# Designing a nanobody against an anuran cystatin-B-like protein

Target, a cystatin-B-like protein from Anura: MAMVGGLGKSKPADEALQTLCDQVRPEVEAREGRTFSTFTAVECKTQVVSGTNYFIKVQVSDDEFIHVRVHKALPHEQGKLTLSACQGGKTKQDEILHF

Starting nanobody, numbered sequentially: QVQLQESGGGLVQAGGSLRLSCAASGNIFRIYYMGWYRQAPGKERELVAGITSDGITYYADSVKGRFTISRDNAKNTVYLQMNSLKPEDTAVYYCAVDANPGEDSIIGDIYWGQGTQVTVSS

Backbone model:
């Protein structure tokens, strides 16, 4: 268990977050067993650990969302991104919660 | 566009103390994390200590109880107080930050300093 700060407030996605999502998209698709026609980051909460956890709401169709957790490592690992977890079957209204 | 300037390194006898400073300058919107790393000859660069903007600290096991990291947010400066120094602490010490230059972003960029030599004689 990493040292845990609380989840920060949700922030709307920006271009940098979308770029991060695009980097992990292939692994997300592999874990979910499907390819998505769209993969659009909508919002994010962050958590301080050894590095940073990004909890991201991603729109994968008109009415379907998933929540993705990505870990960004500390600088000695050049901020390496690791896909930590995915939660499918979310709606636009589902709040990002710790997972 | 973020520059890091390290200072405070030098030669010290075993058991002594040194205080390292690293000032971040340039076009800085926000600093998420500042940390100290070290690399001895023939070894990989390793984390020594780090501190987040919220004051959460990290320490390598080898330095716990001897080293203290702190930051001055007004000066964008991180400090490493190194006490009870051992010859094994001899290394080049690097500062690193995760920061946004210019404008807010959810994701920061990583910047490294040039390093400062610390040599602990027995």
């Amino acid at each position: 268990m990493a040292m845990v700060g609380g989840l920060g407030k949700s922030k709307p996605a920006d271009e940098a977050l979308q770029t991060l999502c695009d980097q992990v998209r292939p692994e997300v698709e592999a874990r979910e067993g499907r390819t998505f026609s769209t993969f659009t980051a909508v919002e994010c909460k962050t958590q301080v650990v050894s590095g940073t956890n990004y909890f991201i709401k991603v729109q994968v169709s008109d009415d379907e969302f998933i929540h993705v957790r990505v870990h960004k490592a500390l600088p000695h690992e050049q901020g390496k991104l690791t896909l930590s977890a995915c939660q499918g079957g979310k709606t636009k209204q589902d709040e990002i919660l710790h997972f | 566009q973020v520059q890091l300037q390290e200072s405070g390194g030098g030669l010290v006898q075993a058991g002594g103390s040194l205080r390292l400073s690293c000032a971040a300058s340039g076009n800085i919107f926000r600093i998420y994390y500042m940390g100290w790393y070290r690399q001895a000859p023939g070894k990989e660069r390793e984390l020594v200590a780090g501190i987040t903007s919220d004051g959460i600290t990290y320490y390598a096991d080898s330095v716990k109880g001897r080293f203290t990291i702190s930051r001055d947010n007004a000066k964008n400066t991180v400090y490493l107080q190194m006490n009870s120094l051992k010859p094994e602490d001899t290394a080049v010490y690097y500062c690193a930050v995760d920061a946004n230059p210019g404008e807010d972003s959810i994701i920061g960029d990583i910047y490294w300093g040039q390093g400062t030599q610390v040599t602990v004689s027995s």

Every structure and every verdict on binding here comes from computation, not experiment.

## Phenylalanine in place of Tyr58, valine in place of Ile107

Q: The binder's Tyr58, in CDR2, hydrogen-bonds to the target's Val49 backbone and rests on Val49 and Ser50. Ile107, in CDR3, meets the target's Ala16, Leu17, Leu20 and Tyr54. What does trimming both do?

A: Predicted affinity rises, and this mutant becomes the baseline. Phe58 loses the hydrogen bond and only grazes its partners, while Val107 keeps all four. Valine apparently suffices for this hydrophobic patch, though neither change can be credited alone.

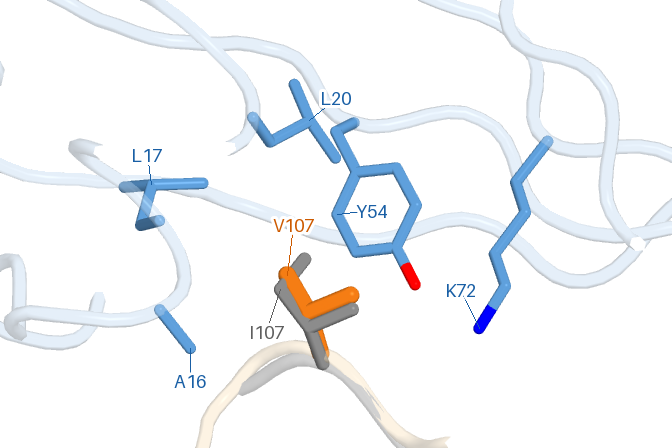
Valine in place of Ile107 near Ala16, Leu17, Leu20 and Tyr54, with the old side chain gray, the new one orange and target residues blue. Throughout, dashed lines are the polar contacts of just the one model drawn; only those that persist from model to model count as bonds in the text.

## Methionine in place of Asp54, arginine in place of Thr57

Q: In CDR2, Asp54 brushes the target's Val48, and Thr57 has no lasting contact. Do longer side chains matter?

A: Predicted affinity holds level, so the baseline stays. Met54 packs against Val48 and the binder's Ile56 reaches the target's Met3, but Arg57 finds no partner. These added contacts seem worth little.

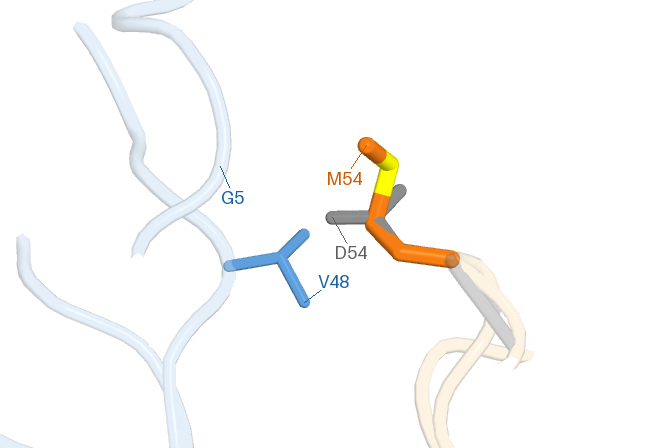
Methionine in place of Asp54 near the target's Gly5 and Val48, with the old binder overlaid on the new pose.

## Leucine in place of Phe58, asparagine in place of Ser105, proline in place of Val107, alanine in place of Ile110

Q: Phe58 grazes the target's Val49 and Ser50. In CDR3, Ser105 skims the target's Asp14 and Ala16, Val107 covers the hydrophobic patch, and Ile110 meets Pro75 and Gln78. What follows from changing all four?

A: Predicted affinity falls sharply, and the mutant is dropped. No reliable binding arrangement emerges. Proline may distort the loop and alanine may remove packing, but the causes cannot be separated.

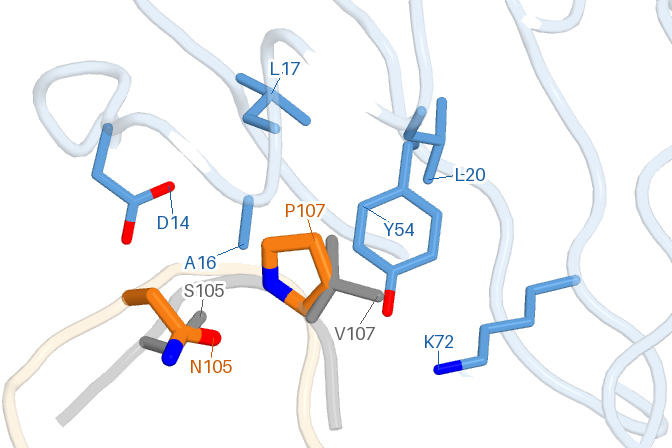
Proline in place of Val107 and asparagine in place of Ser105, with the target's Asp14, Ala16, Leu17 and Tyr54.

## Tyrosine in place of Arg30, glycine in place of Ser105

Q: Arg30, in CDR1, lies near the target's similarly charged Lys11, and Ser105 skims Asp14 and Ala16. How does this pair fare?

A: Predicted affinity hardly moves, and the baseline stands. Tyr30 has no steady partner, and Gly105 grazes Lys11 and Asp14. The binder's Ile110 gains the target's Lys72, while Ile106 loses Ala13. The charge repulsion was perhaps minor.

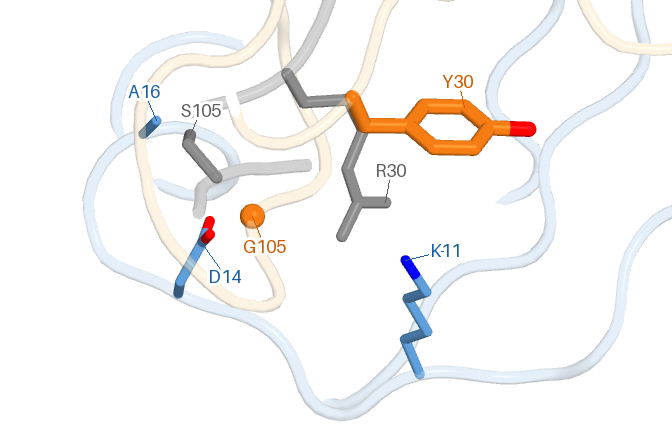
Glycine in place of Ser105 and tyrosine in place of Arg30, with the target's Lys11, Asp14 and Ala16.

## Valine in place of Ile56, threonine in place of Ile106

Q: Ile56, in CDR2, brushes the target's Met3, Val4 and Gly5. Ile106, in CDR3, packs against the target's Ala13, Asp14, Leu17, Cys44 and Tyr54, its backbone bonding to Asp14. What do smaller residues do?

A: Predicted affinity falls, so neither is kept. Val56 grazes only Ala2. Thr106 adds a hydrogen bond to Asp14 but no longer packs on it or Ala13. A hydroxyl probably suits this largely nonpolar site poorly, although Val56 may contribute.

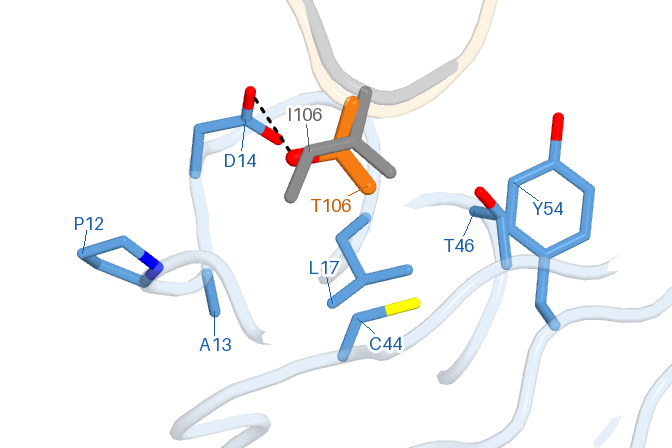
Threonine in place of Ile106 among the target's Ala13, Asp14, Leu17, Cys44 and Tyr54.

## Histidine in place of Val107

Q: Val107 sits against the target's Ala16, Leu17, Leu20 and Tyr54. What happens with a ring there?

A: Predicted affinity falls steeply, and valine stays. The model cannot dock this mutant with confidence. Histidine is probably too broad and polar for a patch that accepts isoleucine and valine.

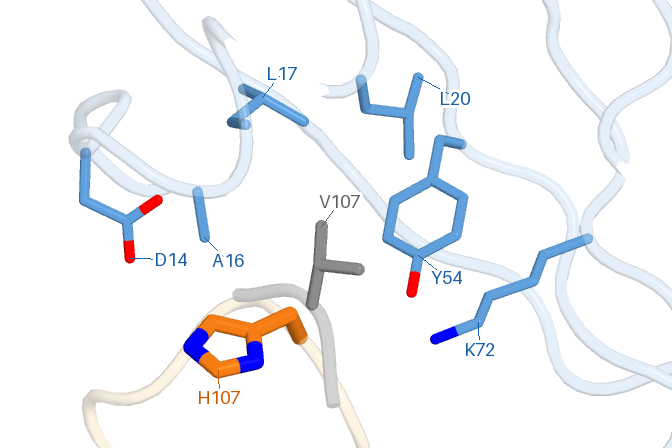
Histidine in place of Val107, with the target's Ala16, Leu17, Leu20 and Tyr54.

## Isoleucine in place of Ser105

Q: Ser105 lightly touches the target's Asp14 and Ala16. How does a hydrophobic residue compare?

A: The mutant is set aside as predicted affinity falls. Ile105 only grazes Asp14. The binder's Ile110 gains Lys72 and Ile106 loses Ala13, but both shifts also accompanied Gly105, so the contacts do not explain the loss.

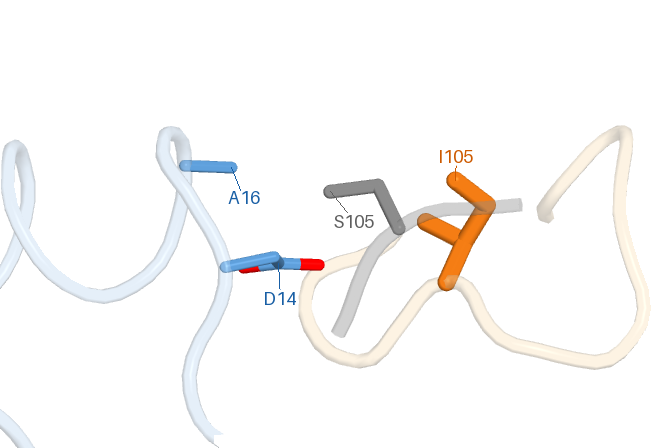
Isoleucine in place of Ser105 near the target's Asp14 and Ala16.

## Phenylalanine in place of Ile110

Q: Ile110 packs against the target's Pro75 and Gln78. What does an aromatic side chain do?

A: Predicted affinity rises, giving a new baseline. Phe110 keeps both partners and adds Lys72, Leu74 and Gly79. Its ring likely helps by spanning more of this target loop.

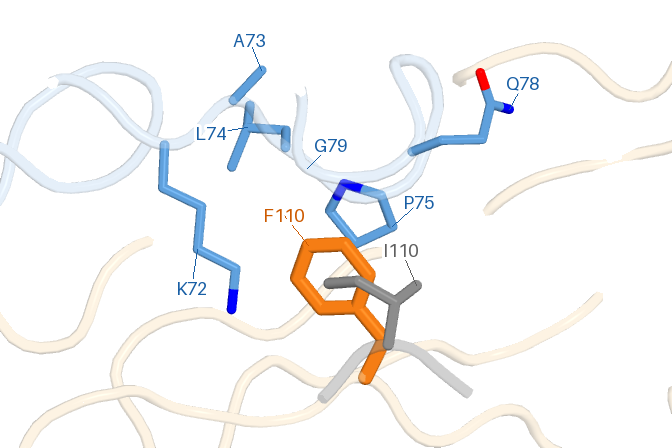
Phenylalanine in place of Ile110 beside the target's Lys72, Leu74, Pro75, Gln78 and Gly79.

## Asparagine in place of Tyr32, tyrosine in place of Gly102

Q: Tyr32, in CDR1, skims the target's Thr46, Val48 and Thr52, while Gly102, in CDR3, has no regular contact. What comes of changing both?

A: Both join the baseline, because predicted affinity rises. Asn32 just brushes Val48, and Tyr102 has no steady partner. The binder's Glu103 gains a backbone hydrogen bond to the target's Lys11, while Asp98 loses its salt bridge with Lys72. The benefit may be indirect, through CDR3's shape.

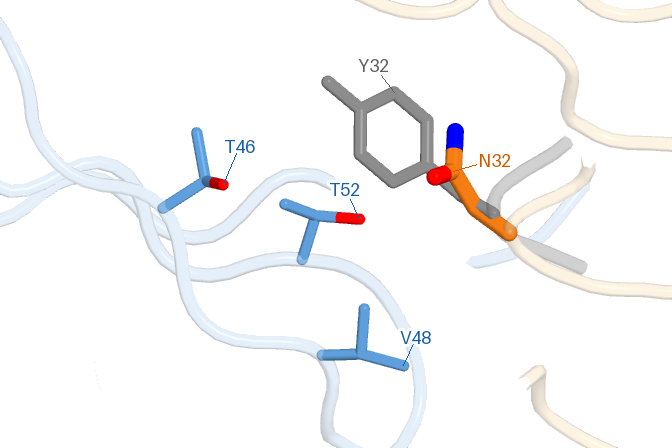
Asparagine in place of Tyr32 near the target's Thr46, Val48 and Thr52.

## Asparagine in place of Asp104

Q: Asp104, in CDR3, now only grazes the target's Asp14. Does its charge matter?

A: Predicted affinity is essentially unchanged, as is the baseline. Asn104 grazes Asp14 too, probably too lightly for charge to count.

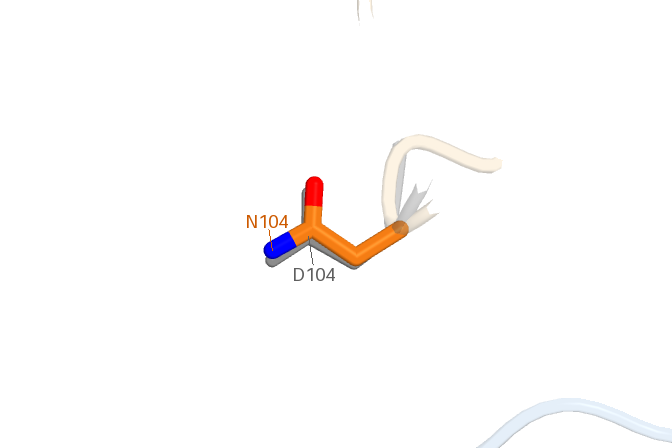
Asparagine in place of Asp104, with no target residue near enough to draw.

## Methionine in place of Ala96

Q: Ala96, at the base of CDR3, packs against the target's Pro75. What does extra length do?

A: Predicted affinity falls a long way, so alanine remains. Met96 still meets Pro75, but the binder's framework Tyr37 loses a hydrogen bond to the target's His76. Methionine may crowd the loop out of its seat.

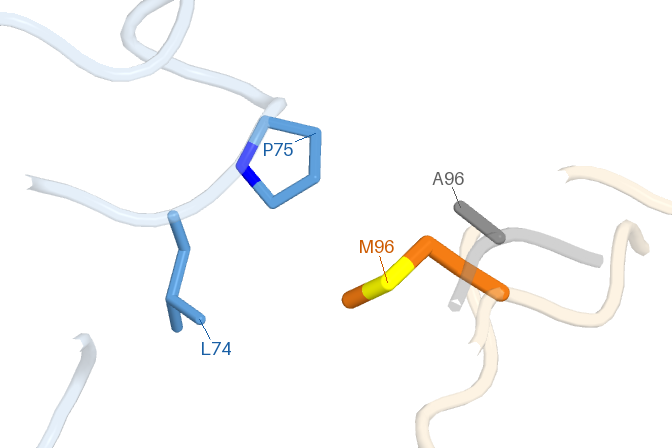
Methionine in place of Ala96 beside the target's Leu74 and Pro75.

## Serine in place of Asp98

Q: Asp98, in CDR3, now merely brushes the target's Thr52. How does serine fare?

A: Predicted affinity falls heavily, and the change is discarded. Ser98 makes no lasting contact, but so small a difference cannot explain the result. Aspartate might support CDR3's conformation.

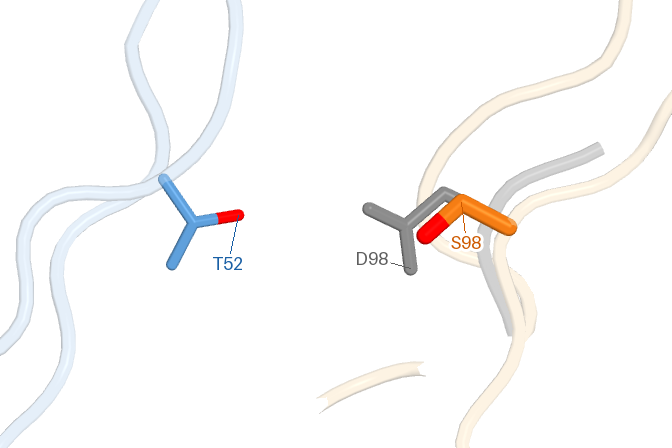
Serine in place of Asp98 near the target's Thr52.

## Serine in place of Tyr33, asparagine in place of Gly108

Q: Tyr33, in CDR1, packs against the target's Leu74 and Pro75. The backbone of Gly108, in CDR3, hydrogen-bonds to the target's Lys72. What happens when one shrinks and the other grows?

A: Predicted affinity falls, and the baseline stays. Ser33 loses contact, while Asn108 keeps the Lys72 bond and adds bonds to Tyr54. Elsewhere, the binder's Tyr37 trades its His76 bond for packing on Pro75, Leu47 meets Leu74, and Ser105 gains a backbone bond to Lys11. Lost packing at 33 or strain at 108 may outweigh these additions.

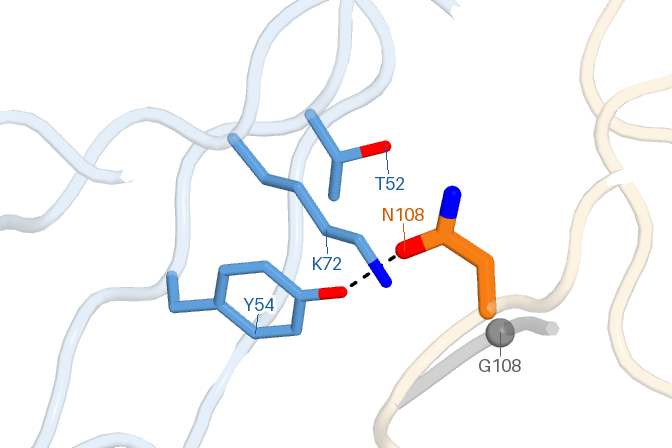
Asparagine in place of Gly108 near the target's Thr52, Tyr54 and Lys72.

## Arginine in place of Ile106, lysine in place of Gly108

Q: Ile106 nestles among the target's Lys11, Ala13, Asp14, Leu17, Cys44 and Tyr54, and Gly108 bonds to Lys72. What do two positive charges do?

A: Predicted affinity falls drastically, and neither is retained. No dependable complex is modelled. Long, charged side chains probably fit badly against a nonpolar surface flanked by lysines, though either change could be responsible.

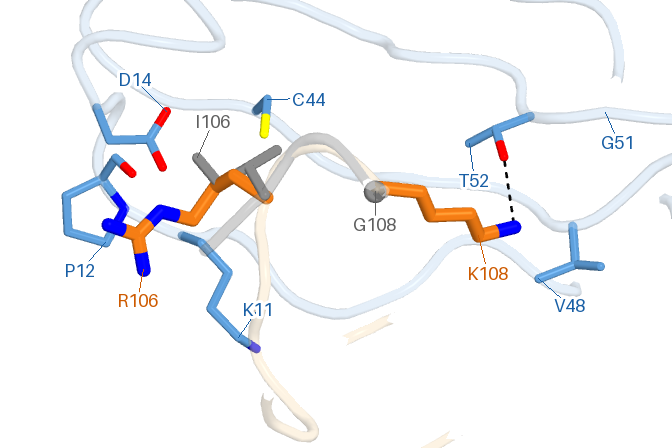
Arginine in place of Ile106 and lysine in place of Gly108, with the target's Lys11, Asp14, Cys44 and Thr52.

## Isoleucine in place of Tyr33, arginine in place of Ile56, glycine in place of Pro101, asparagine in place of Asp104

Q: Tyr33 rests on the target's Leu74 and Pro75, Ile56 grazes Val4, and Asp104 grazes Asp14. Pro101, in CDR3, has no steady partner. How does this combination fare?

A: Predicted affinity rises, and all four enter the baseline. Ile33 packs against Val48, Gly51 and Leu74, bridging two target loops. Arg56 packs on Val4 and hydrogen-bonds to Val48's backbone. Gly101 stays free, and Asn104 skims Lys11 and Asp14.

The binder's Leu47 gains Leu74 and Trp112 gains His76. Tyr37 trades its His76 bond for Pro75 packing, so that bond seems dispensable. Ile33 and Arg56 are plausible contributors, but neither is tested alone.

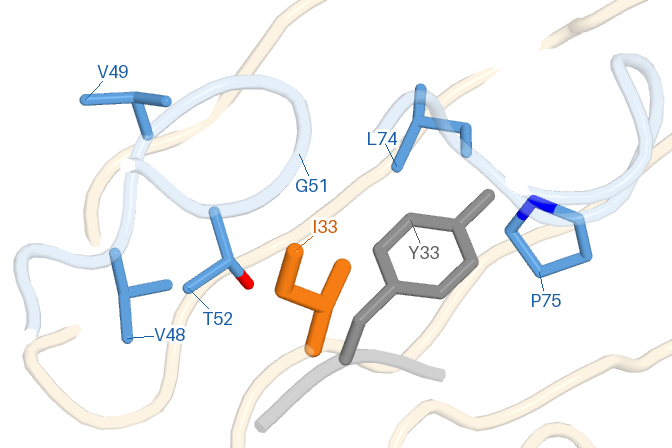
Isoleucine in place of Tyr33 among the target's Val48, Gly51, Leu74 and Pro75.

## Threonine in place of Phe110

Q: Phe110 covers the target's Lys72, Leu74, Pro75 and Gly79. What does a short polar residue do?

A: Predicted affinity falls, so phenylalanine stays. Thr110 retains only Pro75, probably lacking the reach to span the loop.

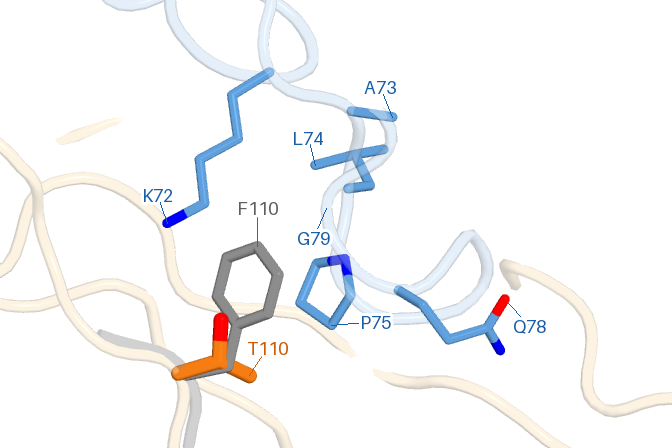
Threonine in place of Phe110 beside the target's Lys72, Leu74, Pro75 and Gly79.

## Glutamine in place of Phe110

Q: Against those same four target residues, how does a longer polar side chain compare with Phe110?

A: Predicted affinity stays about even, and the baseline keeps phenylalanine. Gln110 packs on Pro75 and hydrogen-bonds to the backbones of Ala73 and Gly79. The binder's Asp98 regains its Lys72 salt bridge, and Val107 regains Leu20. Polar bonds apparently make up for the lost packing.

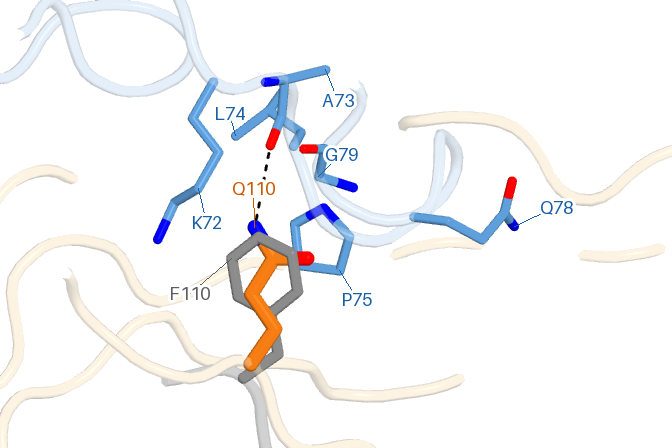
Glutamine in place of Phe110 beside the target's Lys72, Ala73, Pro75 and Gly79.

## What the target wants from a binder

The best design carries Asn32, Ile33, Arg56, Phe58, Gly101, Tyr102, Asn104, Val107 and Phe110. Its predicted affinity is far above the starting nanobody's, and its interface is modelled with confidence.

Its sequence: QVQLQESGGGLVQAGGSLRLSCAASGNIFRINIMGWYRQAPGKERELVAGITSDGRTFYADSVKGRFTISRDNAKNTVYLQMNSLKPEDTAVYYCAVDANGYENSIVGDFYWGQGTQVTVSS

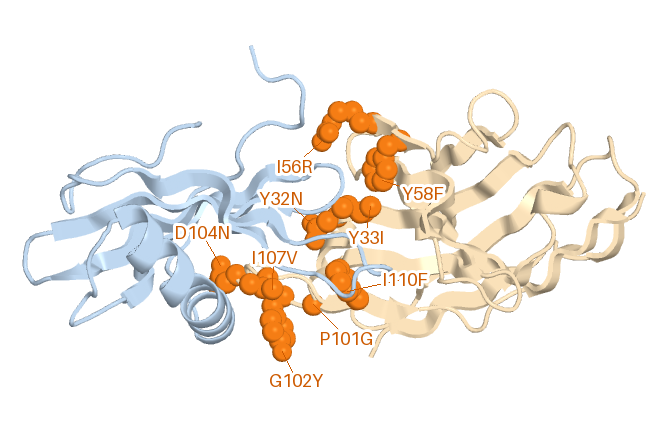
The whole final complex, with the target pale blue, the binder pale orange and side chains that differ from the start as orange spheres.

The predictions favor branched hydrophobic residues at binder positions 106 and 107, against the target's Leu17 and Tyr54, with Gly108 bonding to Lys72. At the target's Pro75 loop, they favor a small Ala96, flanked by framework Tyr37, Leu47 and Trp112, and a far-reaching residue at 110, either phenylalanine or glutamine. Around the target's Val48, they favor the combination containing hydrophobic Ile33 and hydrogen-bonding Arg56.

They argue against histidine at 107, methionine at 96, isoleucine at 105, threonine at 110 and, less conclusively, polar or charged replacements at 106 and 108. They also favor keeping Asp98, which matters more than its sparse contacts suggest.